An antibody Fv against an antitoxin VbhA domain-containing protein

The target was an antitoxin VbhA domain-containing protein, with this sequence: MAYEPCRYAQRWPELFESLDDDQKQRVSDALANNRLEGWEPQRDDVADLADREAGRIDTAEYIRRTMSKVTGGDPV

The starting Fv, numbered sequentially along each of VH and VL, was: VH: QVQLVQSGAEVKKPGASVKVSCKASGYTFRSSLMHWVRQAPGQGLEWMGETLQLYGFITYNEKFKGKATMTRDTSTSTAYMELSSLRSEDTAVYYCTILDLSPVPGNYWGQGTLVTVSS VL: DIVMTQTPLSLSVTPGQPASISCRSSQSLEGGYGSSSLEWYLQKPGQSPKLLIYKGSERASGVPDRFSGSGSGTGFTLKISRVEAEDVGVYYCFQGRFSRNTFGGGTKLEIK

In silico complex, binder last:
């Protein structure tokens, strides 16, 4: 089954260029399941997902990057 | 200290659904990548999917797309996994786990939830 | 999916003797970040799995030094230099390099 670009792949196609169709689909699925009300993935959020999927960063670095975007408001 | 406490064992008939809960404490729930793993009786461990709790990004193992639905309630620090259209082959222990908070011995697993599907 | 193949499927070891378990992945577990995305777990009877080795060769805290991990690329080995009765259980290798995580099929260790 051929990959159908999601809205983020249409907006930032360069972030998906290095991924095969299965990888592109997995990134698109993760983005589609976003349920945080009032928040929308930005380019760097999509880039981090693509980087992890490509193996350019590991899961620990991916989590570190996502947490670094959080202001000091998170509960302990 | 980090704890993952799962809901109790369930017995279901074929065709029913079940929702397993996993309540987290001792860390910031939204800062975790949580996984679900199943183990059928006498069988090995099988990865089902992961959720980055901060944004709700979910990746399912293809085998479980359409079978499993992972959700969470960040206000109660609780993750859920619902299994639909249960069959006897869905009989297994289901674990929630945080494989990545602790590359050193603090890798954390729930106690497991046995789901038994029988007629 | 990345296939993880463990050998042997089971082994029976006299206490005090060494044991060796192999894990092979269908794709390289080496990224550009300098370590292998390979872990070893032990599931003792009736318990949840516990981490033994991460990054291919790093022992988790509290794991005795008789356990060691080695290998790179697609081939990895867990060694127990002197098996003890408490080591009974099923050993699993695990990869998390991509967002597709996979366990090996498991290796049952028994005492002879």
């Amino acid at each position: 089954m051929a990959y159908e670009p999601c809205r983020y792949a249409q907006r930032w196609p360069e972030l998906f260029e290095s991924l095969d169709d299965d990888q592109k689909q997995r990134v698109s699925d993760a983005l589609a399941n976003n349920r945080l009300e009032g928040w929308e993935p930005q380019r760097d959020d999509v880039a981090d997902l693509a980087d992890r999927e490509a193996g350019r960063i590991d899961t620990a670095e991916y989590i570190r990057r996502t947490m670094s975007k959080v202001t000091g408001g998170d509960p302990v | 200290q980090v704890q993952l406490v799962q809901s109790g064992a369930e017995v279901k008939k074929p065709g029913a659904s079940v929702k397993v809960s996993c309540k987290a404490s001792g860390y910031t729930f939204r800062s975790s990548l949580m996984h679900w793993v199943r183990q059928a009786p006498g069988q090995g461990l099988e990865w089902m999917g992961e959720t980055l709790q901060l944004y709700g990004f979910i990746t399912y193992n293809e085998k479980f797309k359409g079978k499993a639905t992972m959700t969470r309630d960040t206000s109660t620090s609780t993750a859920y996994m619902e299994l639909s259209s249960l069959r006897s082959e869905d009989t297994a222990v289901y674990y929630c786990t945080i494989l990545d908070l602790s590359p050193v011995p603090g890798n954390y697993w729930g106690q497991g939830t046995l789901v038994t599907v029988s007629s | 999916d990345i296939v993880m193949t463990q050998t042997p499927l089971s082994l029976s070891v006299t206490p005090g003797q060494p044991a060796s378990i192999s894990c092979r992945s269908s794709q390289s577990l080496e990224g550009g970040y300098g370590s292998s995305s390979l872990e070893w777990y032990l599931q003792k009877p009736g318990q949840s799995p516990k981490l033994l080795i991460y990054k291919g060769s790093e022992r988790a805290s509290g794991v005795p030094d008789r356990f060691s991990g080695s290998g790179s690329g697609t081939g990895f080995t867990l060694k127990i230099s002197r098996v003890e009765a408490e080591d009974v259980g099923v050993y699993y290798c695990f990869q998390g390099r991509f967002s597709r995580n996979t366990f090996g099929g498991g290796t049952k260790l028994e005492i002879k």

All structures and effects on binding here were computed predictions, not measurements.

The first trial was VH S31F + VL G31P + VL Y33T. VH S31 rested on target M67, while VL G31 grazed G55 and VL Y33 lay against the target loop at G55, I57 and D58. The prediction was essentially level with the start, which remained the working design. VH F31 added contacts with V70 and T71, and VL T33 traded ring packing for hydrogen bonds to the R56 backbone, so gains and losses may have cancelled.

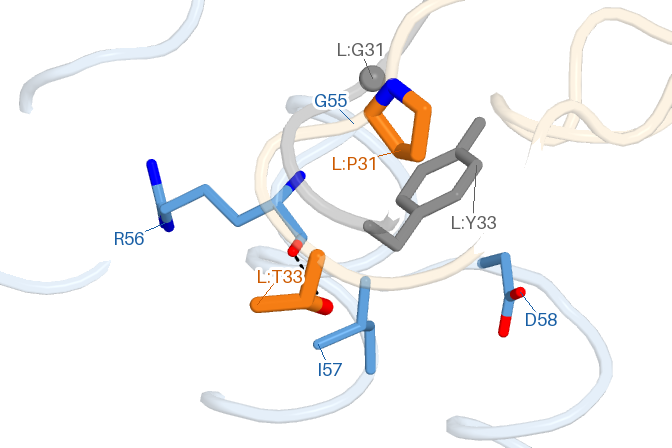
VL Y33T and VL G31P beside target G55 to D58, with old side chains gray, new ones orange and target residues blue. The close-ups each come from a single predicted structure, whose polar contacts are dashed; the text counts only contacts that most of the models share.

Trial two was VH D100W + VL S99Y + VL R100Q. VH D100 touched target T59 and I63, VL S99 hydrogen-bonded to E53, and VL R100 lay against the similarly charged R26. This was a poorer predicted binder. No reliable pose emerged; two large rings replacing small residues might have crowded the interface.

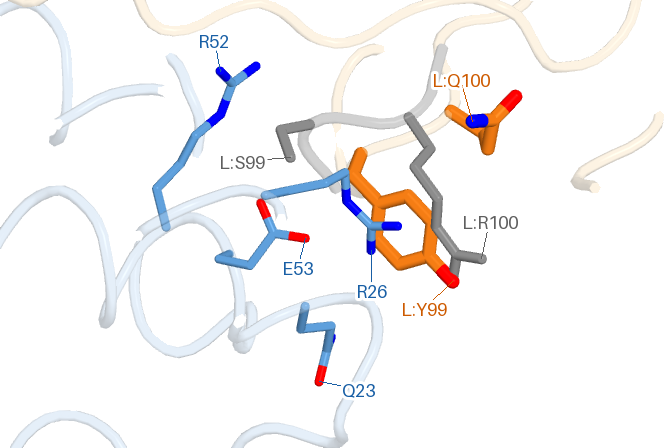
VL S99Y and VL R100Q with target Q23, R26, R52 and E53.

Next came VH Y55G + VL G31R + VL S99T. VH Y55 nestled against target L36, W39 and T66, VL G31 skimmed G55, and VL S99 bonded to E53. The variant came out behind in the prediction. Its placement was uncertain, and losing the tyrosine's broad packing surface was one plausible cause among three.

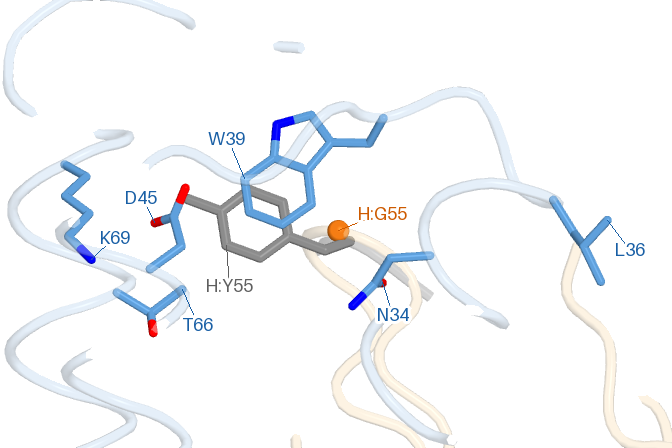
VH Y55G with target N34, L36, W39, D45, T66 and K69.

Trial four, VH S31D + VH E50V, changed the serine on target M67 and a glutamate that formed a salt bridge with R52. It was a far poorer predicted binder, and the complex could not be placed with confidence. Valine cannot pair with arginine, and aspartate suits a greasy methionine poorly, so either replacement could have hurt.

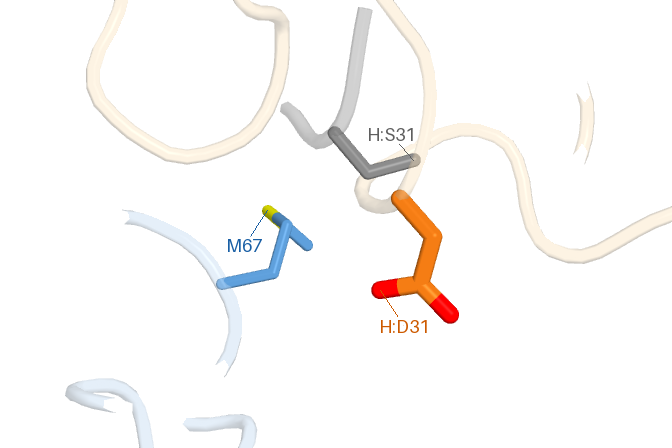
VH S31D beside target M67.

Trial five made a single replacement in CDR-L3, VL F98S. The phenylalanine only brushed target R52, E53 and G55. The serine came out ahead in the prediction and entered the working design. It packed against E53, suggesting that a small polar residue fitted this charged helix end better than a bulky ring making little contact.

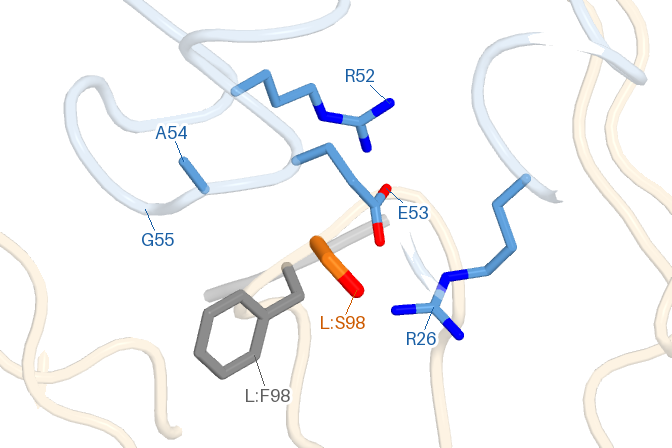
VL F98S with target R26 and R52 to G55.

Trial six moved one position along with VL S99A, removing the hydroxyl that bonded to target E53. The result was a poorer predicted binder. Alanine rested on R52 instead, while VL S98 lost E53, VH S31 lost its packing on M67, and VH I58 lost its backbone hydrogen bond to N33. The hydroxyl probably helped to seat the wider interface.

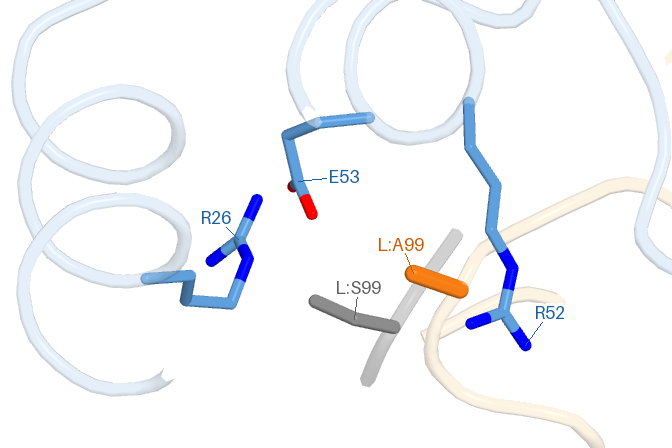
VL S99A with target R26, R52 and E53.

In trial seven, VL G32S changed a CDR-L1 glycine whose backbone hydrogen-bonded to that of target G55. The prediction hardly moved, so the glycine stayed. Serine kept the same bond, as one might expect of a contact that needs no side chain.

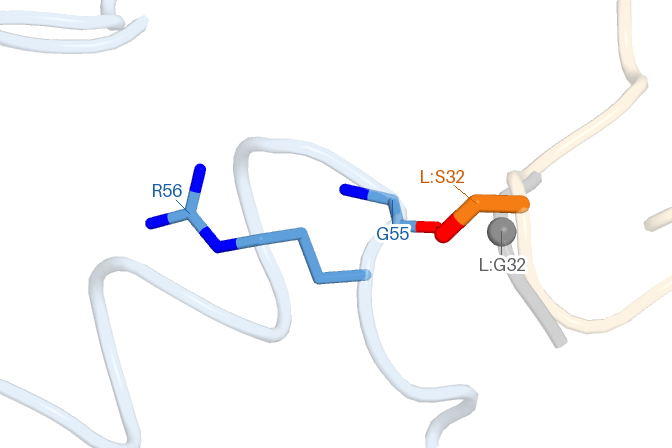
VL G32S beside target G55 and R56.

Trial eight was VH G56R + VH F57Y, in CDR-H2. The glycine lightly touched target N33 and N34, and the phenylalanine sat among A30, L31, N34, W39, P41 and L49. The pair fell far behind in the prediction. There was no dependable pose to inspect, but that largely hydrophobic pocket may have resisted a hydroxyl, or the arginine may have lacked room.

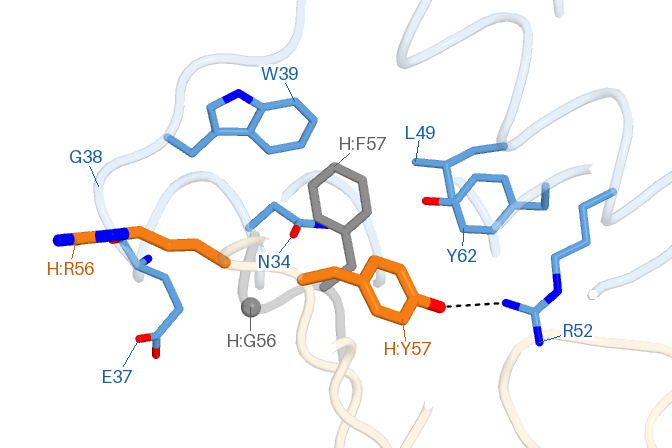
VH F57Y and VH G56R with target N34, E37, G38, W39, L49, R52 and Y62.

Trial nine combined VH F57Y + VL R97W + VL S99Q. Besides the pocket phenylalanine and the serine bonded to target E53, it changed an arginine that grazed R52, A54 and G55. This too was a much poorer predicted binder, with no settled pose. Tyrosine at VH 57 had now featured in two large losses, although never alone.

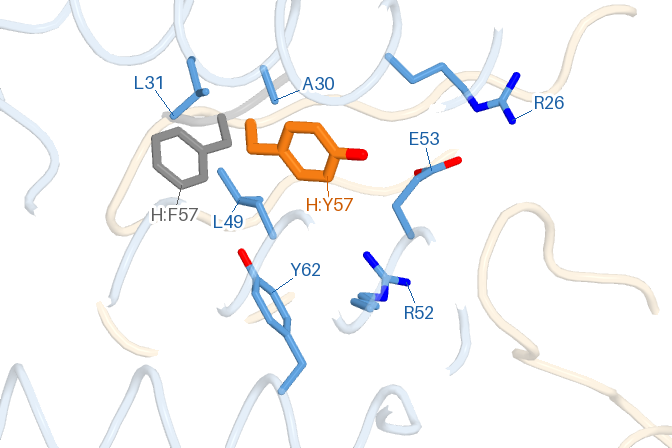
VH F57Y with target R26, A30, L31, L49, R52, E53 and Y62.

Trial ten tested VL S99W alone, again at the serine bonded to target E53. It came out behind in the prediction. Without a trustworthy pose, I could only infer that the large indole failed to fit where a small hydroxyl had made its bond.

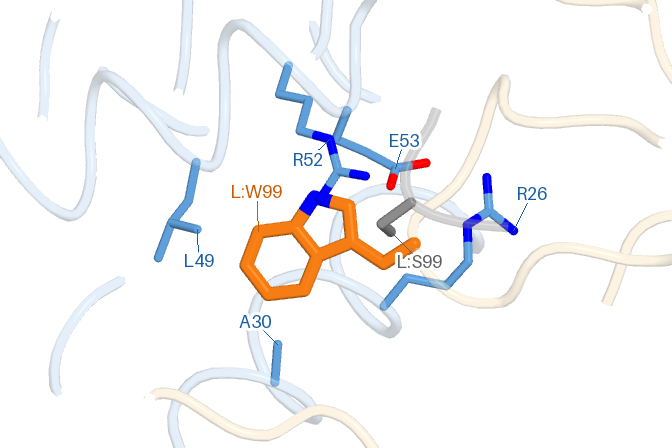
VL S99W with target R26, A30, L49, R52 and E53.

Trial eleven was VH Y55F + VH G56S + VL S99D. The tyrosine packed against target W39 and T66, the glycine skimmed N33 and N34, and the serine bonded to E53. A far poorer predicted binder resulted, its position unresolved. Aspartate facing E53 could have been repelled, though the CDR-H2 replacements could also have contributed.

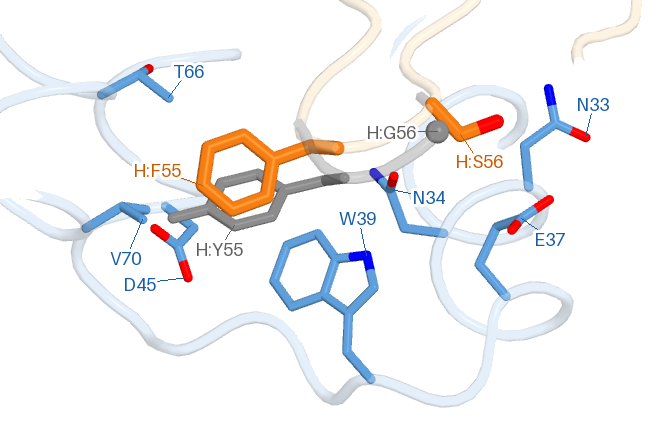
VH Y55F and VH G56S with target N33, N34, E37, W39, D45, T66 and V70.

For trial twelve, VL G31W + VL S99T changed the glycine near target G55 and the serine bonded to E53. The design finished behind in the prediction. Threonine kept the bond, and tryptophan spread over G55, I57 and D58, but VL Y33 lost I57, VL S98 lost E53 and VH I58 lost its packing on N33. The added bulk apparently displaced existing contacts, with neither replacement clearly responsible.

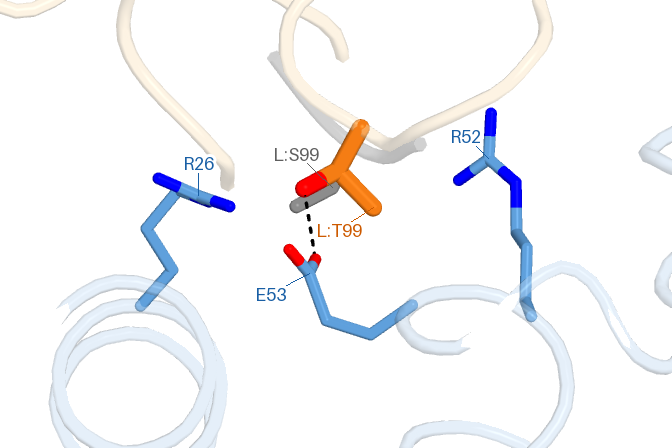
VL S99T with target R26, R52 and E53.

Trial thirteen, VH F57W + VL S99W, replaced the phenylalanine in the target pocket around L31, W39 and L49, and the serine bonded to E53. It came out far behind in the prediction and yielded no credible pose. Since VL S99W alone had cost less, the tryptophan at VH 57 probably added to the damage, perhaps by overfilling the pocket.

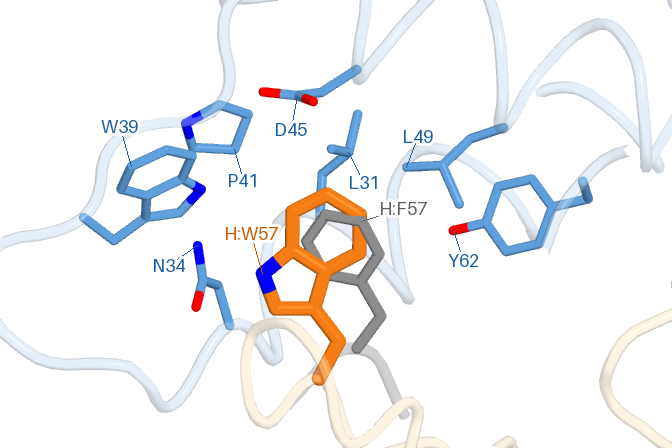
VH F57W with target L31, N34, W39, P41, D45, L49 and Y62.

Trial fourteen was VH L54F + VL S98T + VL R100Y. The leucine lay on target T66 and V70, the serine on E53, and the arginine on R26. It was about as good a predicted binder as the working design and was not kept. VH F54 swapped T66 for L36, and both VL residues kept their partners. The arginine pairing disappeared, but VH E62 came close to the similarly charged D29, possibly offsetting that relief.

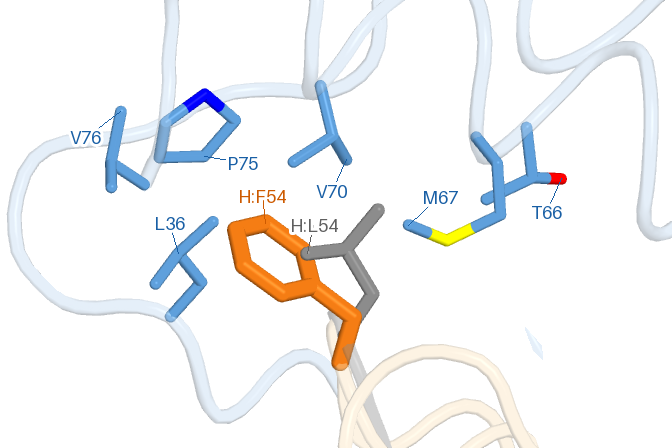
VH L54F with target L36, T66, M67, V70, P75 and V76.

Trial fifteen brought VH L52I + VL G31D + VL Y33F. The leucine packed against target Y62 and T66, the glycine grazed G55, and the tyrosine covered G55, I57 and D58. The prediction put this variant behind, without a firm pose. An aspartate near D58 might have been repelled, but the two conservative replacements could not be cleared.

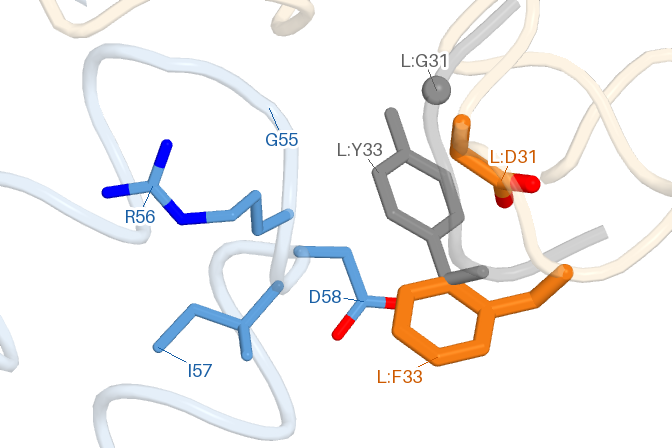
VL Y33F and VL G31D with target G55 to D58.

Trial sixteen was VH L101M + VH V104M + VL R97L. Neither CDR-H3 residue touched the target consistently, and the arginine only brushed R52, A54 and G55. This was a better predicted binder, and all three replacements joined the working design. The methionines still made no lasting contact and the leucine merely grazed R52, while VH Y55 gained packing and a hydrogen bond with D45. Removing a positive charge near R52 may have helped, but the contacts did not settle the cause.

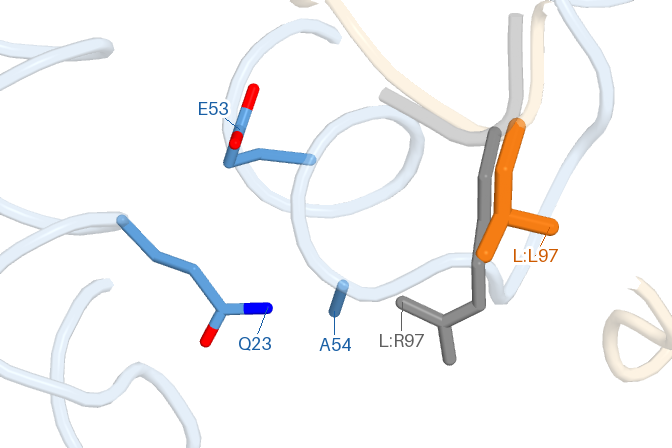
VL R97L with target Q23, E53 and A54.

Trial seventeen was VH S31L + VL R100L. By now the serine only skimmed target I63 and M67, and the arginine still lay against R26. The pair came out ahead in the prediction and was carried forward. VH L31 packed on M67 and V76, and VL L100 kept contact with R26 without the like charge, although VH Y55 lost D45. Both seemed sensible fits, but neither was tested alone, and aromatic residues at these positions had brought no net gain in earlier combinations.

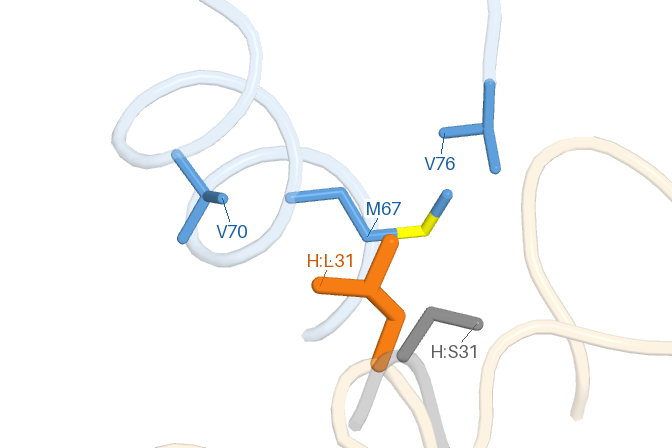
VH S31L with target M67, V70 and V76.

That design was the best overall, carrying VH S31L + VH L101M + VH V104M + VL R97L + VL F98S + VL R100L. It was a far better predicted binder than the start, with an interface modelled at moderate confidence.

Its sequence was: VH: QVQLVQSGAEVKKPGASVKVSCKASGYTFRLSLMHWVRQAPGQGLEWMGETLQLYGFITYNEKFKGKATMTRDTSTSTAYMELSSLRSEDTAVYYCTILDMSPMPGNYWGQGTLVTVSS VL: DIVMTQTPLSLSVTPGQPASISCRSSQSLEGGYGSSSLEWYLQKPGQSPKLLIYKGSERASGVPDRFSGSGSGTGFTLKISRVEAEDVGVYYCFQGLSSLNTFGGGTKLEIK

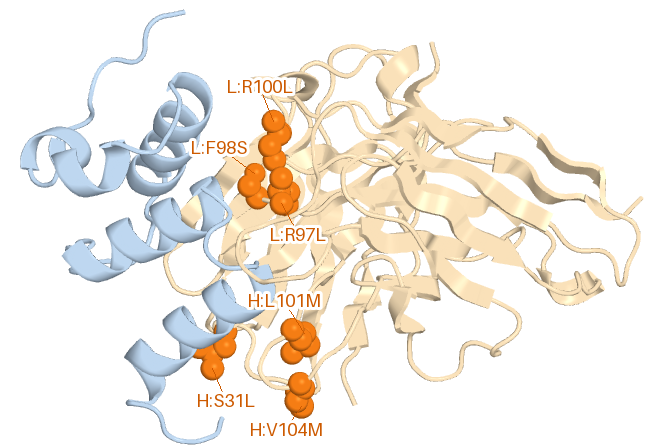
The final complex, with the target pale blue, the binder pale orange and side chains differing from the start as orange spheres.

So what did this target want? The predictions favored a hydrophobic and aromatic centre in CDR-H2: VH F57 in the pocket around target L31, W39 and L49, VH Y55 against L36, W39 and T66, and VH L52 on Y62. Every variant changing one of these lost ground, though always alongside other replacements. Around that centre, the best design kept salt bridges from VH E50 to R52 and VH K65 to D29, and VL Y33 on the loop from G55 to D58.

The clearest preference was for serines at VL 98 and VL 99, one packing on target E53 and the other hydrogen-bonding to it. With less certainty, the predictions favored leucine at VH 31 against M67, and leucines in place of arginines at VL 97 and VL 100, near R52 and R26. They argued against removing the hydroxyl or adding bulk at VL 99, enlarging VH F57, and placing like charges face to face.